# Reshaping a minibinder against YgiN

The target was the bacterial quinol monooxygenase YgiN: MGRVVIACYAPRAGREEELHHLAREHVPRLRAEGLVTGREPIISVATDGTVVEVFEWVSEAAIAAAHESAAVRAMWDEFERVSTYVPIGSLTEAARLFSEFAPLPSVSATPPPGHE

The starting design was a 91-residue minibinder: RRLSREERIVLREYRRLAREVERELKRDPRFDEEFPDFVRRKVRRVGNFIEYKFERAGEGGISEKEARELLRYIRKRLEEIFRLIREEREQ

Backbone model:
């Protein structure tokens, strides 16, 4: 049975863009390991800058397997360098009747214009 | 909730190894602040997984088999962390 989780990552000062990049790659990297379903994650940002990710593991066993995977642990080491895990309940939005978050900013694929 | 006997054994070993990591970090003042903090977060991640397993087990606690598996996991992960510290010291 699949397991939907909410993961919250509070960025360290100055590391917000690095965290955003890692968050976009998180589910694709887990999917490459067969650990998550085909459901697309929802990735958003709280008012305090915390990244909120909702995604679905294929099973409880997949969660345990992720903790045994060297590739997954290396990825999560990168998350730990730029952020800390916080509980969803610590966010102001979590206490509201309807929790609203901004979407994670899009990454530009176009290089910046070459001018001064 | 109260920890079972098996859960107390697991937690005691985790805490023992976590203290050894902290001692090892403090032995070498050359580490900048970022590296020890990174290591402490890796140790914390091991603790978070233990907490997850305890919560999933519920009121009866983890089984003896699960406790043995967690002990192996803890030892393996913390040994990897010790190796990381030794490698950083040698640079």
């Amino acid at each position: 049975m699949g397991r939907v989780v909410i993961a919250c990552y509070a960025p360290r000062a100055g590391r917000e863009e690095e965290l955003h990049h890692l968050a976009r790659e998180h589910v694709p990297r887990l999917r490459a390991e067969g650990l998550v379903t085909g459901r697309e994650p929802i990735i958003s940002v709280a008012t305090d800058g915390t990244v909120v990710e909702v995604f679905e593991w294929v099973s409880e066993a997949a969660i345990a397997a992720a903790h045994e995977s060297a590739a997954v642990r290396a990825m999560w080491d990168e998350f730990e360098r730029v952020s800390t895990y916080v509980p969803i309940g610590s966010l102001t939005e979590a206490a509201r009747l309807f929790s609203e978050f901004a979407p994670l900013p899009s990454v530009s694929a176009t290089p910046p214009p070459g001018h001064e | 909730r109260r920890l079972s006997r098996e859960e107390r054994i697991v937690l005691r070993e985790y805490r023992r190894l976590a203290r050894e990591v902290e001692r090892e970090l403090k032995r070498d003042p050359r580490f900048d602040e970022e590296f020890p903090d990174f290591v402490r977060r890796k140790v914390r991640r091991v603790g978070n997984f233990i907490e997850y397993k305890f919560e999933r087990a519920g009121e009866g606690g983890i089984s003896e088999k699960e406790a043995r598996e967690l002990l192996r996991y803890i030892r393996k992960r913390l040994e990897e962390i010790f190796r990381l510290i030794r490698e950083e010291r040698e640079q």

The site was a largely helical, highly charged face of the target. One stretch held E60, I63, A64 and H67, followed by E68 in a loop, and another held R73, W76, D77, E80 and R81. All structures and effects described here came from computation, not experiment.

Each mutant was built on the running best and compared with it. Edits always refer to the binder. The first running best was the starting design, which had no reliable placement on the target.

## The binder's second and third helices

The first mutant carried R41D in helix 2, where the arginine had no assignable partner. Binding was expected to decrease relative to the running best. The mutant could not be placed reliably either, so no contact explained the decline.

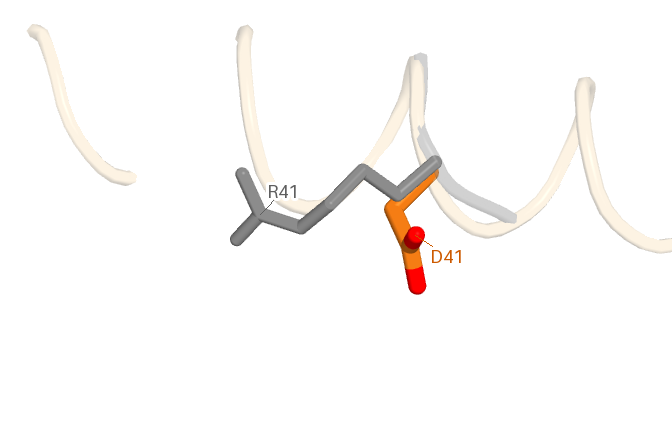
R41D, with no target residue near enough to draw; close-ups show old side chains in gray, new ones in orange and target residues in blue. Each close-up shows one of several predicted models, with close polar atoms joined by dashes; the text goes by what most predictions agree on, which may be fewer bonds.

F38W and F49H changed two phenylalanines in helix 2, also without known partners. With these edits, the binder was predicted to grip the target worse. Its position remained uncertain, leaving the cause open.

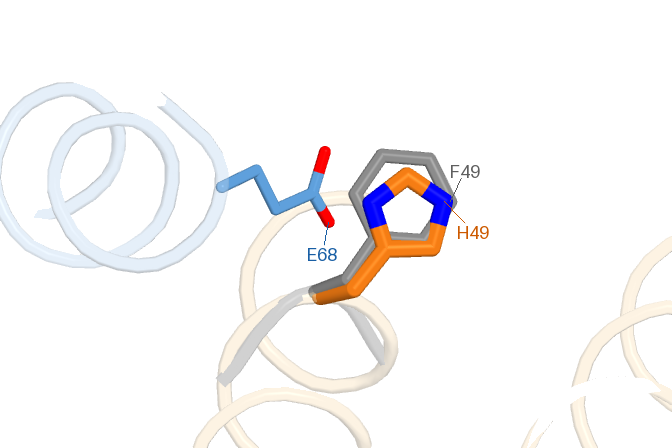
F49H and target E68.

R77M replaced an arginine in helix 3, whose contacts were likewise unknown. Modelled binding was enhanced by it, and the edit was kept. The binder now took a defined position, with M77 lying against target R73. Methionine is long, flexible and uncharged, so it probably fitted along that side chain without the repulsion between two arginines.

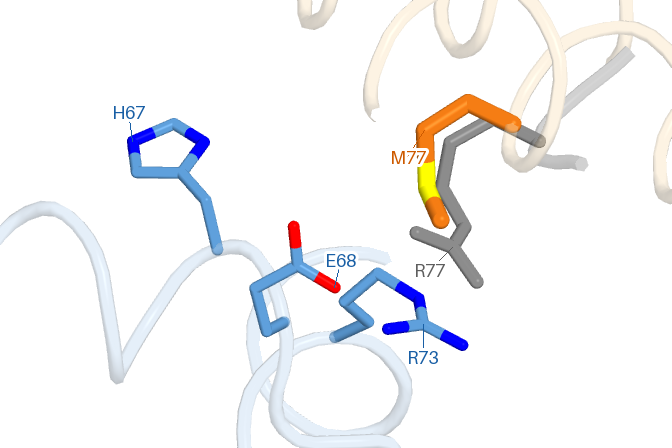
R77M with target H67, E68 and R73.

## The central aromatic and the charges around it

The next mutant combined F49Y, R56M and E80K. In helix 2, F49 had rested on target A64 and H67, while R56 had formed a salt bridge with target E60, close to the like-charged target R3. In helix 3, binder E80 had paired with target R73. The combination was predicted to be a large setback. The binder lost its defined position, plausibly because two salt bridges were removed and a lysine now faced an arginine.

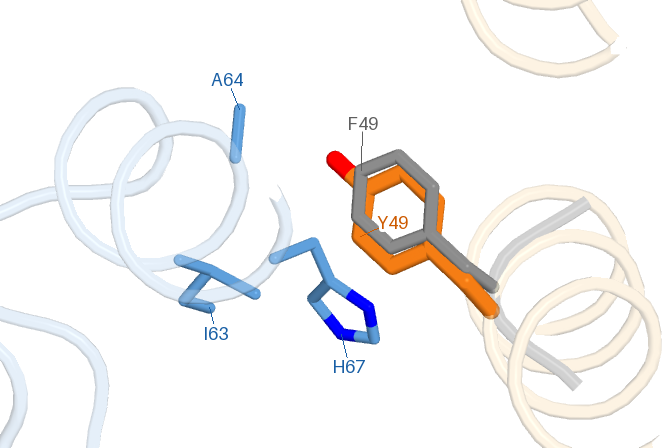
F49Y with target I63, A64 and H67.

K42V and R45E altered neighbouring turns of helix 2. K42 had paired with target D77. R45 had bridged target D77 and E80, lain against target W76 and hydrogen-bonded to its backbone. Given these edits, predicted binding dropped sharply. No dependable placement remained, likely because an acidic patch had lost two positive partners and gained a negative neighbour.

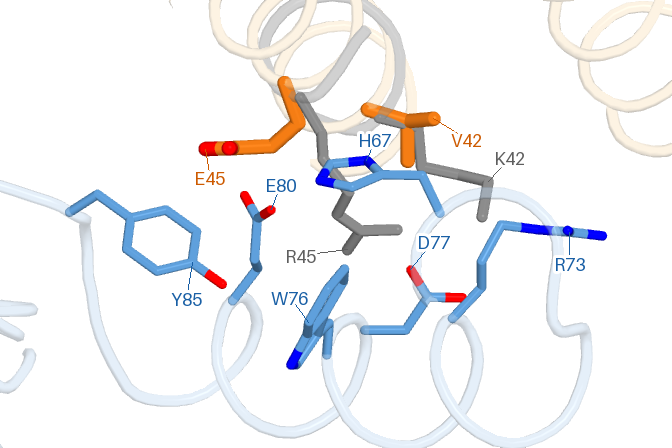
R45E and K42V with target residues including W76, D77 and E80.

F49Y was then paired with E69Y. F49 had covered target A64 and H67, whereas E69 in helix 3 had no lasting contact. With both swapped in, the binder ended up much stronger in the prediction and became the running best. Y49 stayed against target H67, and Y69 hydrogen-bonded to target E68. Replacing an acid with a hydrogen-bond donor near that glutamate may have helped, although neither edit was tested alone. The gain came despite two losses: binder Y73's hydrogen bond to target H67, and binder K76's salt bridge with target E68.

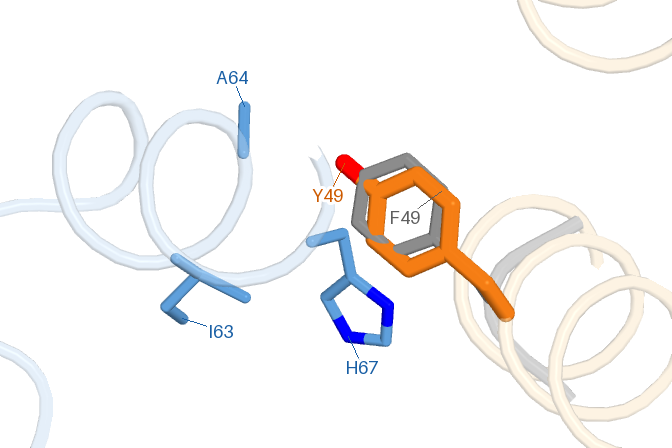
F49Y with target I63, A64 and H67.

## The binder's N-terminus and the surface around target I63

R1K changed the first residue, which sat in a loop without a steady target contact. Binding was expected to stay level with the running best. The lysine found no partner either, consistent with a conservative swap away from the interface, and it was not kept.

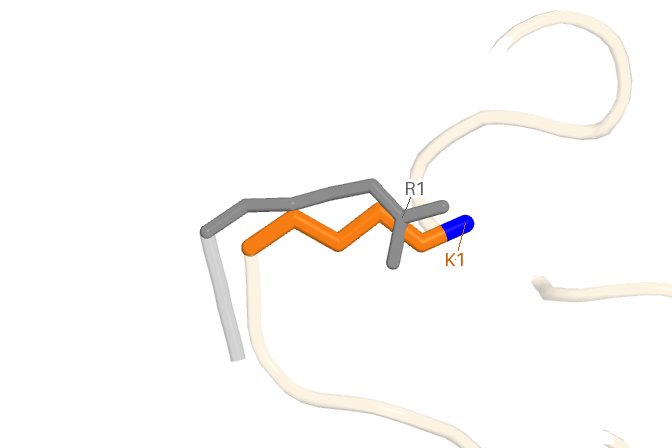
R1K, with no target residue near enough to draw.

Y52N and Y69A replaced two tyrosines. Y52 in helix 2 had leaned on target I63, and Y69 had hydrogen-bonded to target E68. This mutant was predicted to grip far worse. It could no longer be placed with confidence, perhaps because asparagine offered little nonpolar surface to the isoleucine and alanine could not supply the hydrogen bond.

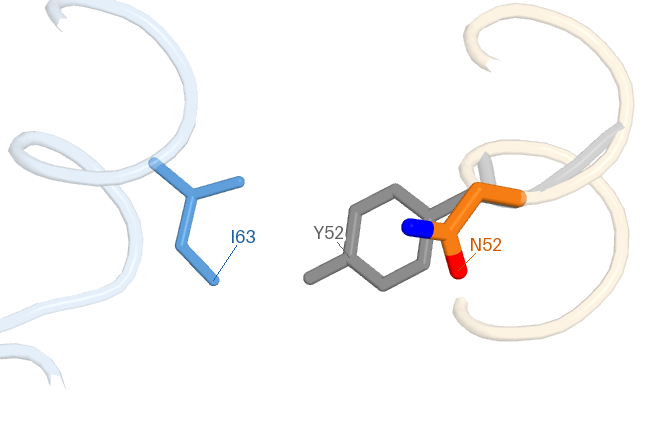
Y52N and target I63.

## The acidic patches at target E60, D77 and E80

E66K reversed a charge in helix 3 that had sat close to the similarly negative target E60. Computed binding was diminished by it. K66 formed no lasting contact, so the apparent repulsion was not replaced by a salt bridge. The contacts did not explain why the result was worse.

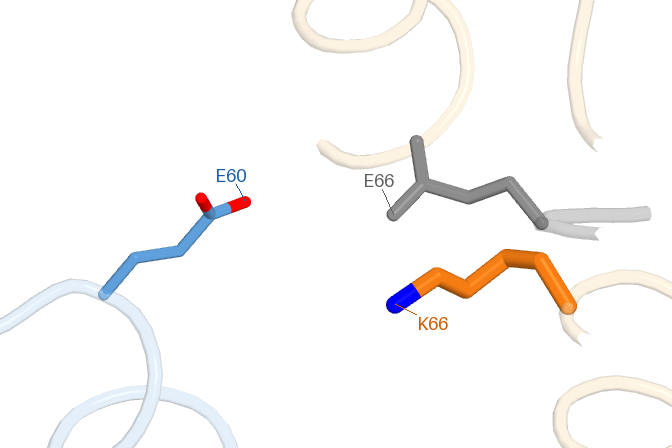
E66K and target E60.

F38Q, R41I and R56F came together in helix 2. F38 had lain against target D77, R41 against target E80, and R56 had both touched and salt-bridged target E60. The set was predicted to be a major setback. The binder's placement became uncertain, possibly because hydrophobic side chains were poor substitutes for arginines beside acids, though the lost ring at 38 could also have mattered.

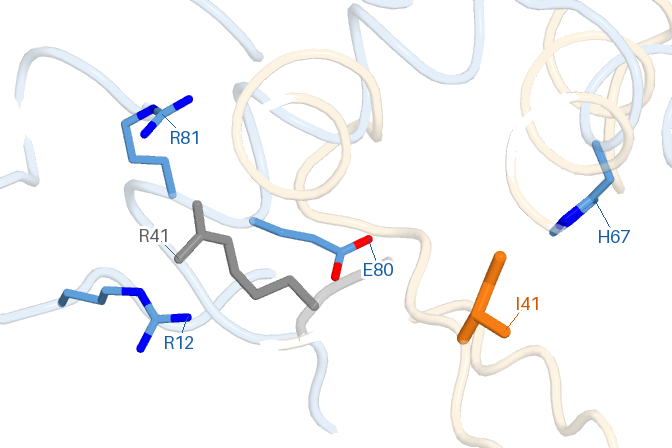
R41I with target R12, H67, E80 and R81.

K53Q neutralized another helix 2 salt bridge to target E60. Given this edit, predicted binding dropped. Q53 kept no steady contact, suggesting that the shorter, uncharged side chain held the glutamate less well in this design.

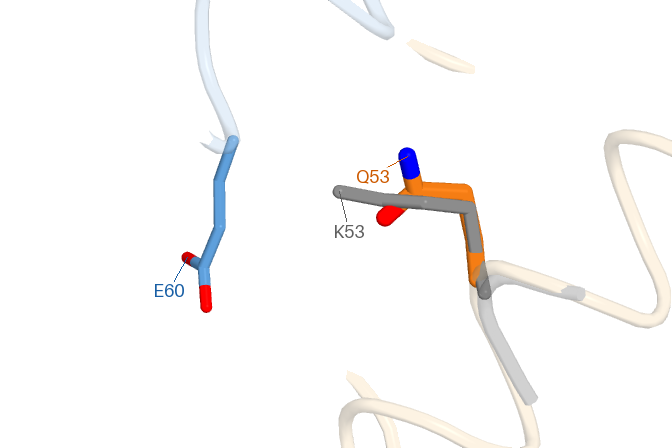
K53Q and target E60.

## Around target H67, E68 and R73

The next mutant carried F38Y, Y49H and E80K. F38 had touched target D77, Y49 had rested on target H67, and binder E80 had paired with target R73. With these swapped in, the binder ended up far weaker in the prediction. It had no reliable placement. The charge reversal facing target R73 was again a suspect, but its effect could not be separated from the two ring changes.

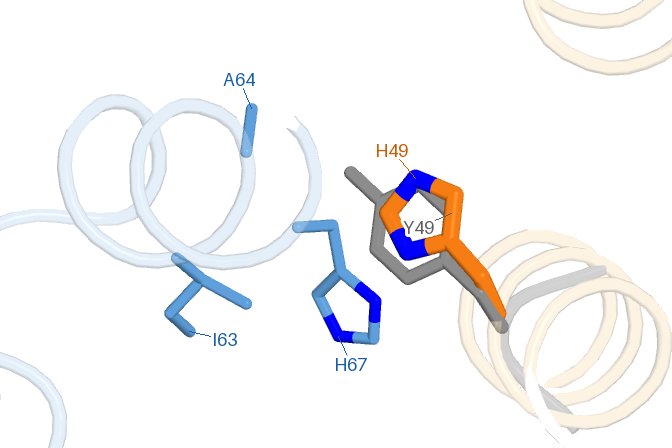
Y49H with target I63, A64 and H67.

P36V in helix 2 was combined with R72G and K76R in helix 3. None of the old residues had a steady contact in the running best. Binding was expected to increase greatly, and all three edits were carried forward. R76 formed a salt bridge with target E68, while V36 and G72 found no partner. Arginine's longer reach and broad charged tip may have recovered the pairing that lysine had lost. The other edits could have contributed indirectly, for example by removing a proline from a helix.

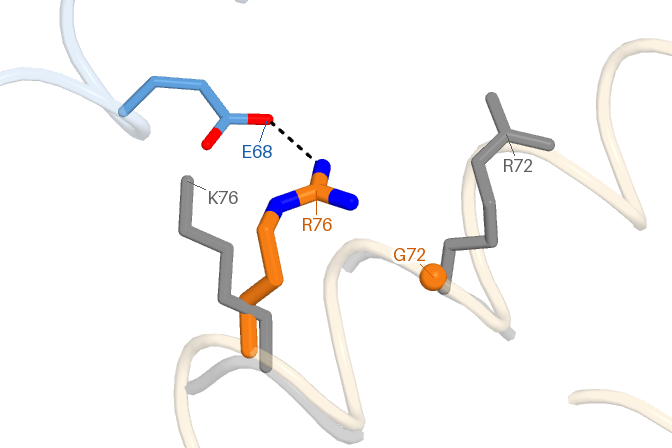
K76R and R72G with target E68.

## Along the binding face of helix 2

R45G and Y49T shortened two central side chains. R45 had engaged target W76, D77 and E80, and Y49 now covered both target A64 and H67. With these edits, the binder was predicted to grip much worse. It lost its defined position, probably because glycine and threonine were too small to reach those partners.

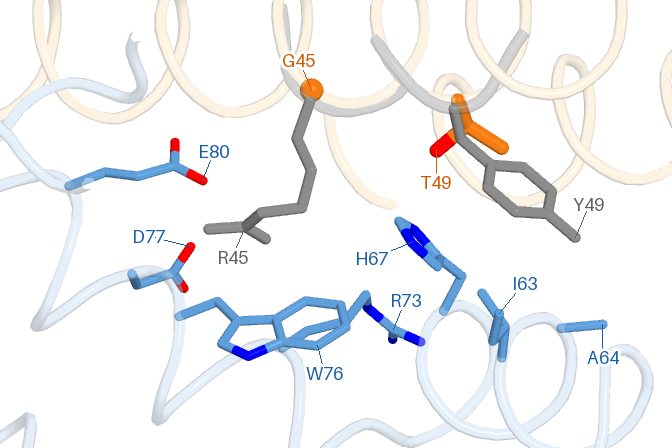
R45G and Y49T with target residues including A64, H67, W76, D77 and E80.

Y52K and R56Y followed. Y52 had lain on target I63, and R56 had paired with target E60. Modelled binding was greatly diminished by them. No dependable placement emerged. The edits likely mismatched both partners, offering a charge to the isoleucine and a neutral ring to the glutamate.

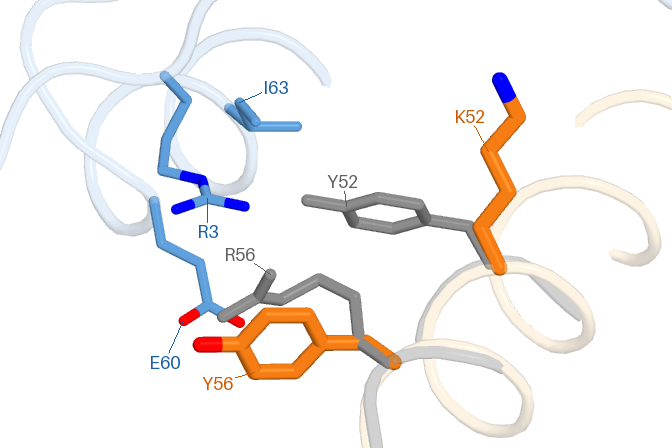
R56Y and Y52K with target R3, E60 and I63.

R45I, Y49Q and R56H spanned the same face. R45 had held target W76, D77 and E80, Y49 had covered target A64 and H67, and R56 had bridged to target E60. The trio was predicted to be a severe setback. The binder's position was again unresolved, plausibly because isoleucine and a mostly neutral histidine could not sustain the salt bridges, and glutamine lacked a ring.

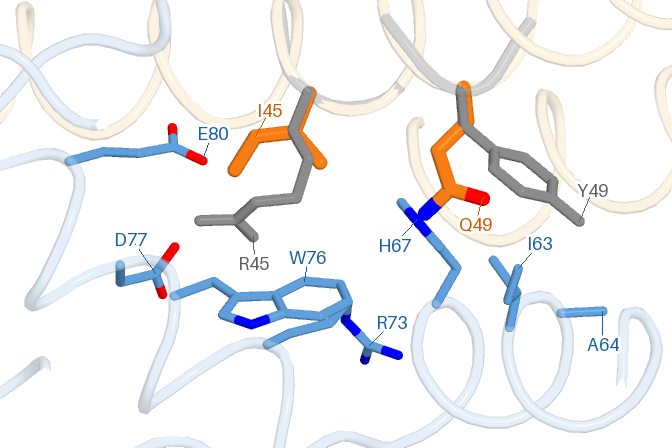
R45I and Y49Q with target residues including A64, H67, W76, D77 and E80.

K53Q was revisited on the newer running best, where K53 still paired with target E60. Given this edit, predicted binding stayed about level, and the lysine was retained. Q53 only grazed the glutamate. Since the same edit had cost something earlier, this bridge's value seemed to depend on the rest of the design.

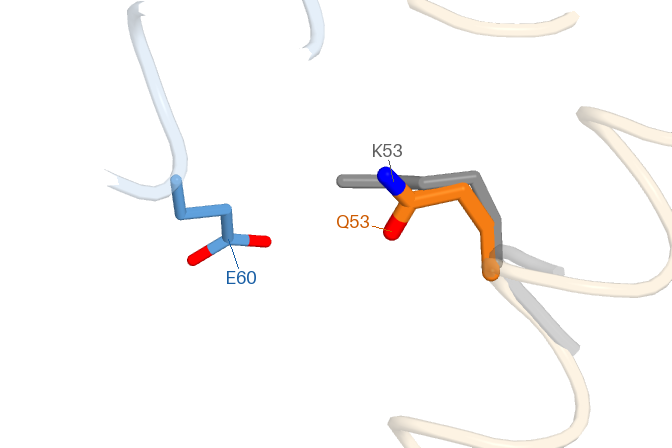
K53Q and target E60.

## What this target wants from a binder

The best design carried P36V, F49Y, E69Y, R72G, K76R and R77M. It had a confidently modelled interface and was predicted to bind far better than the start.

Its sequence was: RRLSREERIVLREYRRLAREVERELKRDPRFDEEFVDFVRRKVRRVGNYIEYKFERAGEGGISEKEARYLLGYIRRMLEEIFRLIREEREQ

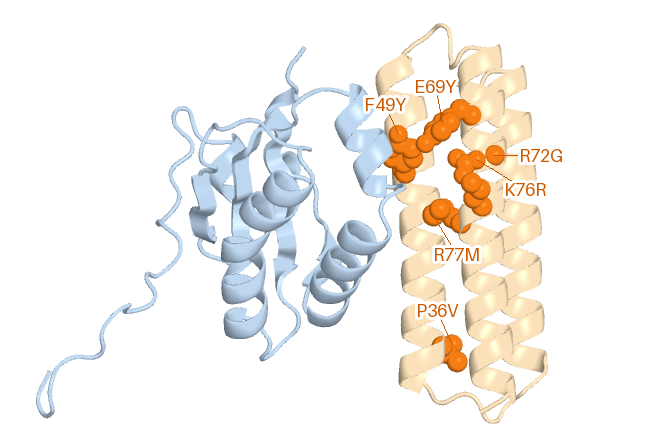
The final complex, with the target in pale blue, the binder in pale orange and side chains that differ from the start as orange spheres.

On helix 2, the predictions favored long, positive side chains facing the target's acids: K42 and R45 at target D77, R41 and R45 at target E80, and R56 at target E60, with K53 a less essential partner there. They also favored aromatic rings, with Y49 on target A64 and H67, Y52 on target I63 and F38 against target D77.

On helix 3, they favored Y69 as a hydrogen-bond donor and R76 as a positive partner for target E68, while Y73 lay against target H67. Target R73 was best served by uncharged M77 and acidic binder E80. Among the gains, only R77M was isolated; most other preferences were inferred from grouped edits.

The predictions argued against stripping positive charge from binder positions 42, 45 and 56, giving up the large rings at 49 and 52, or placing lysine at 66 or 80.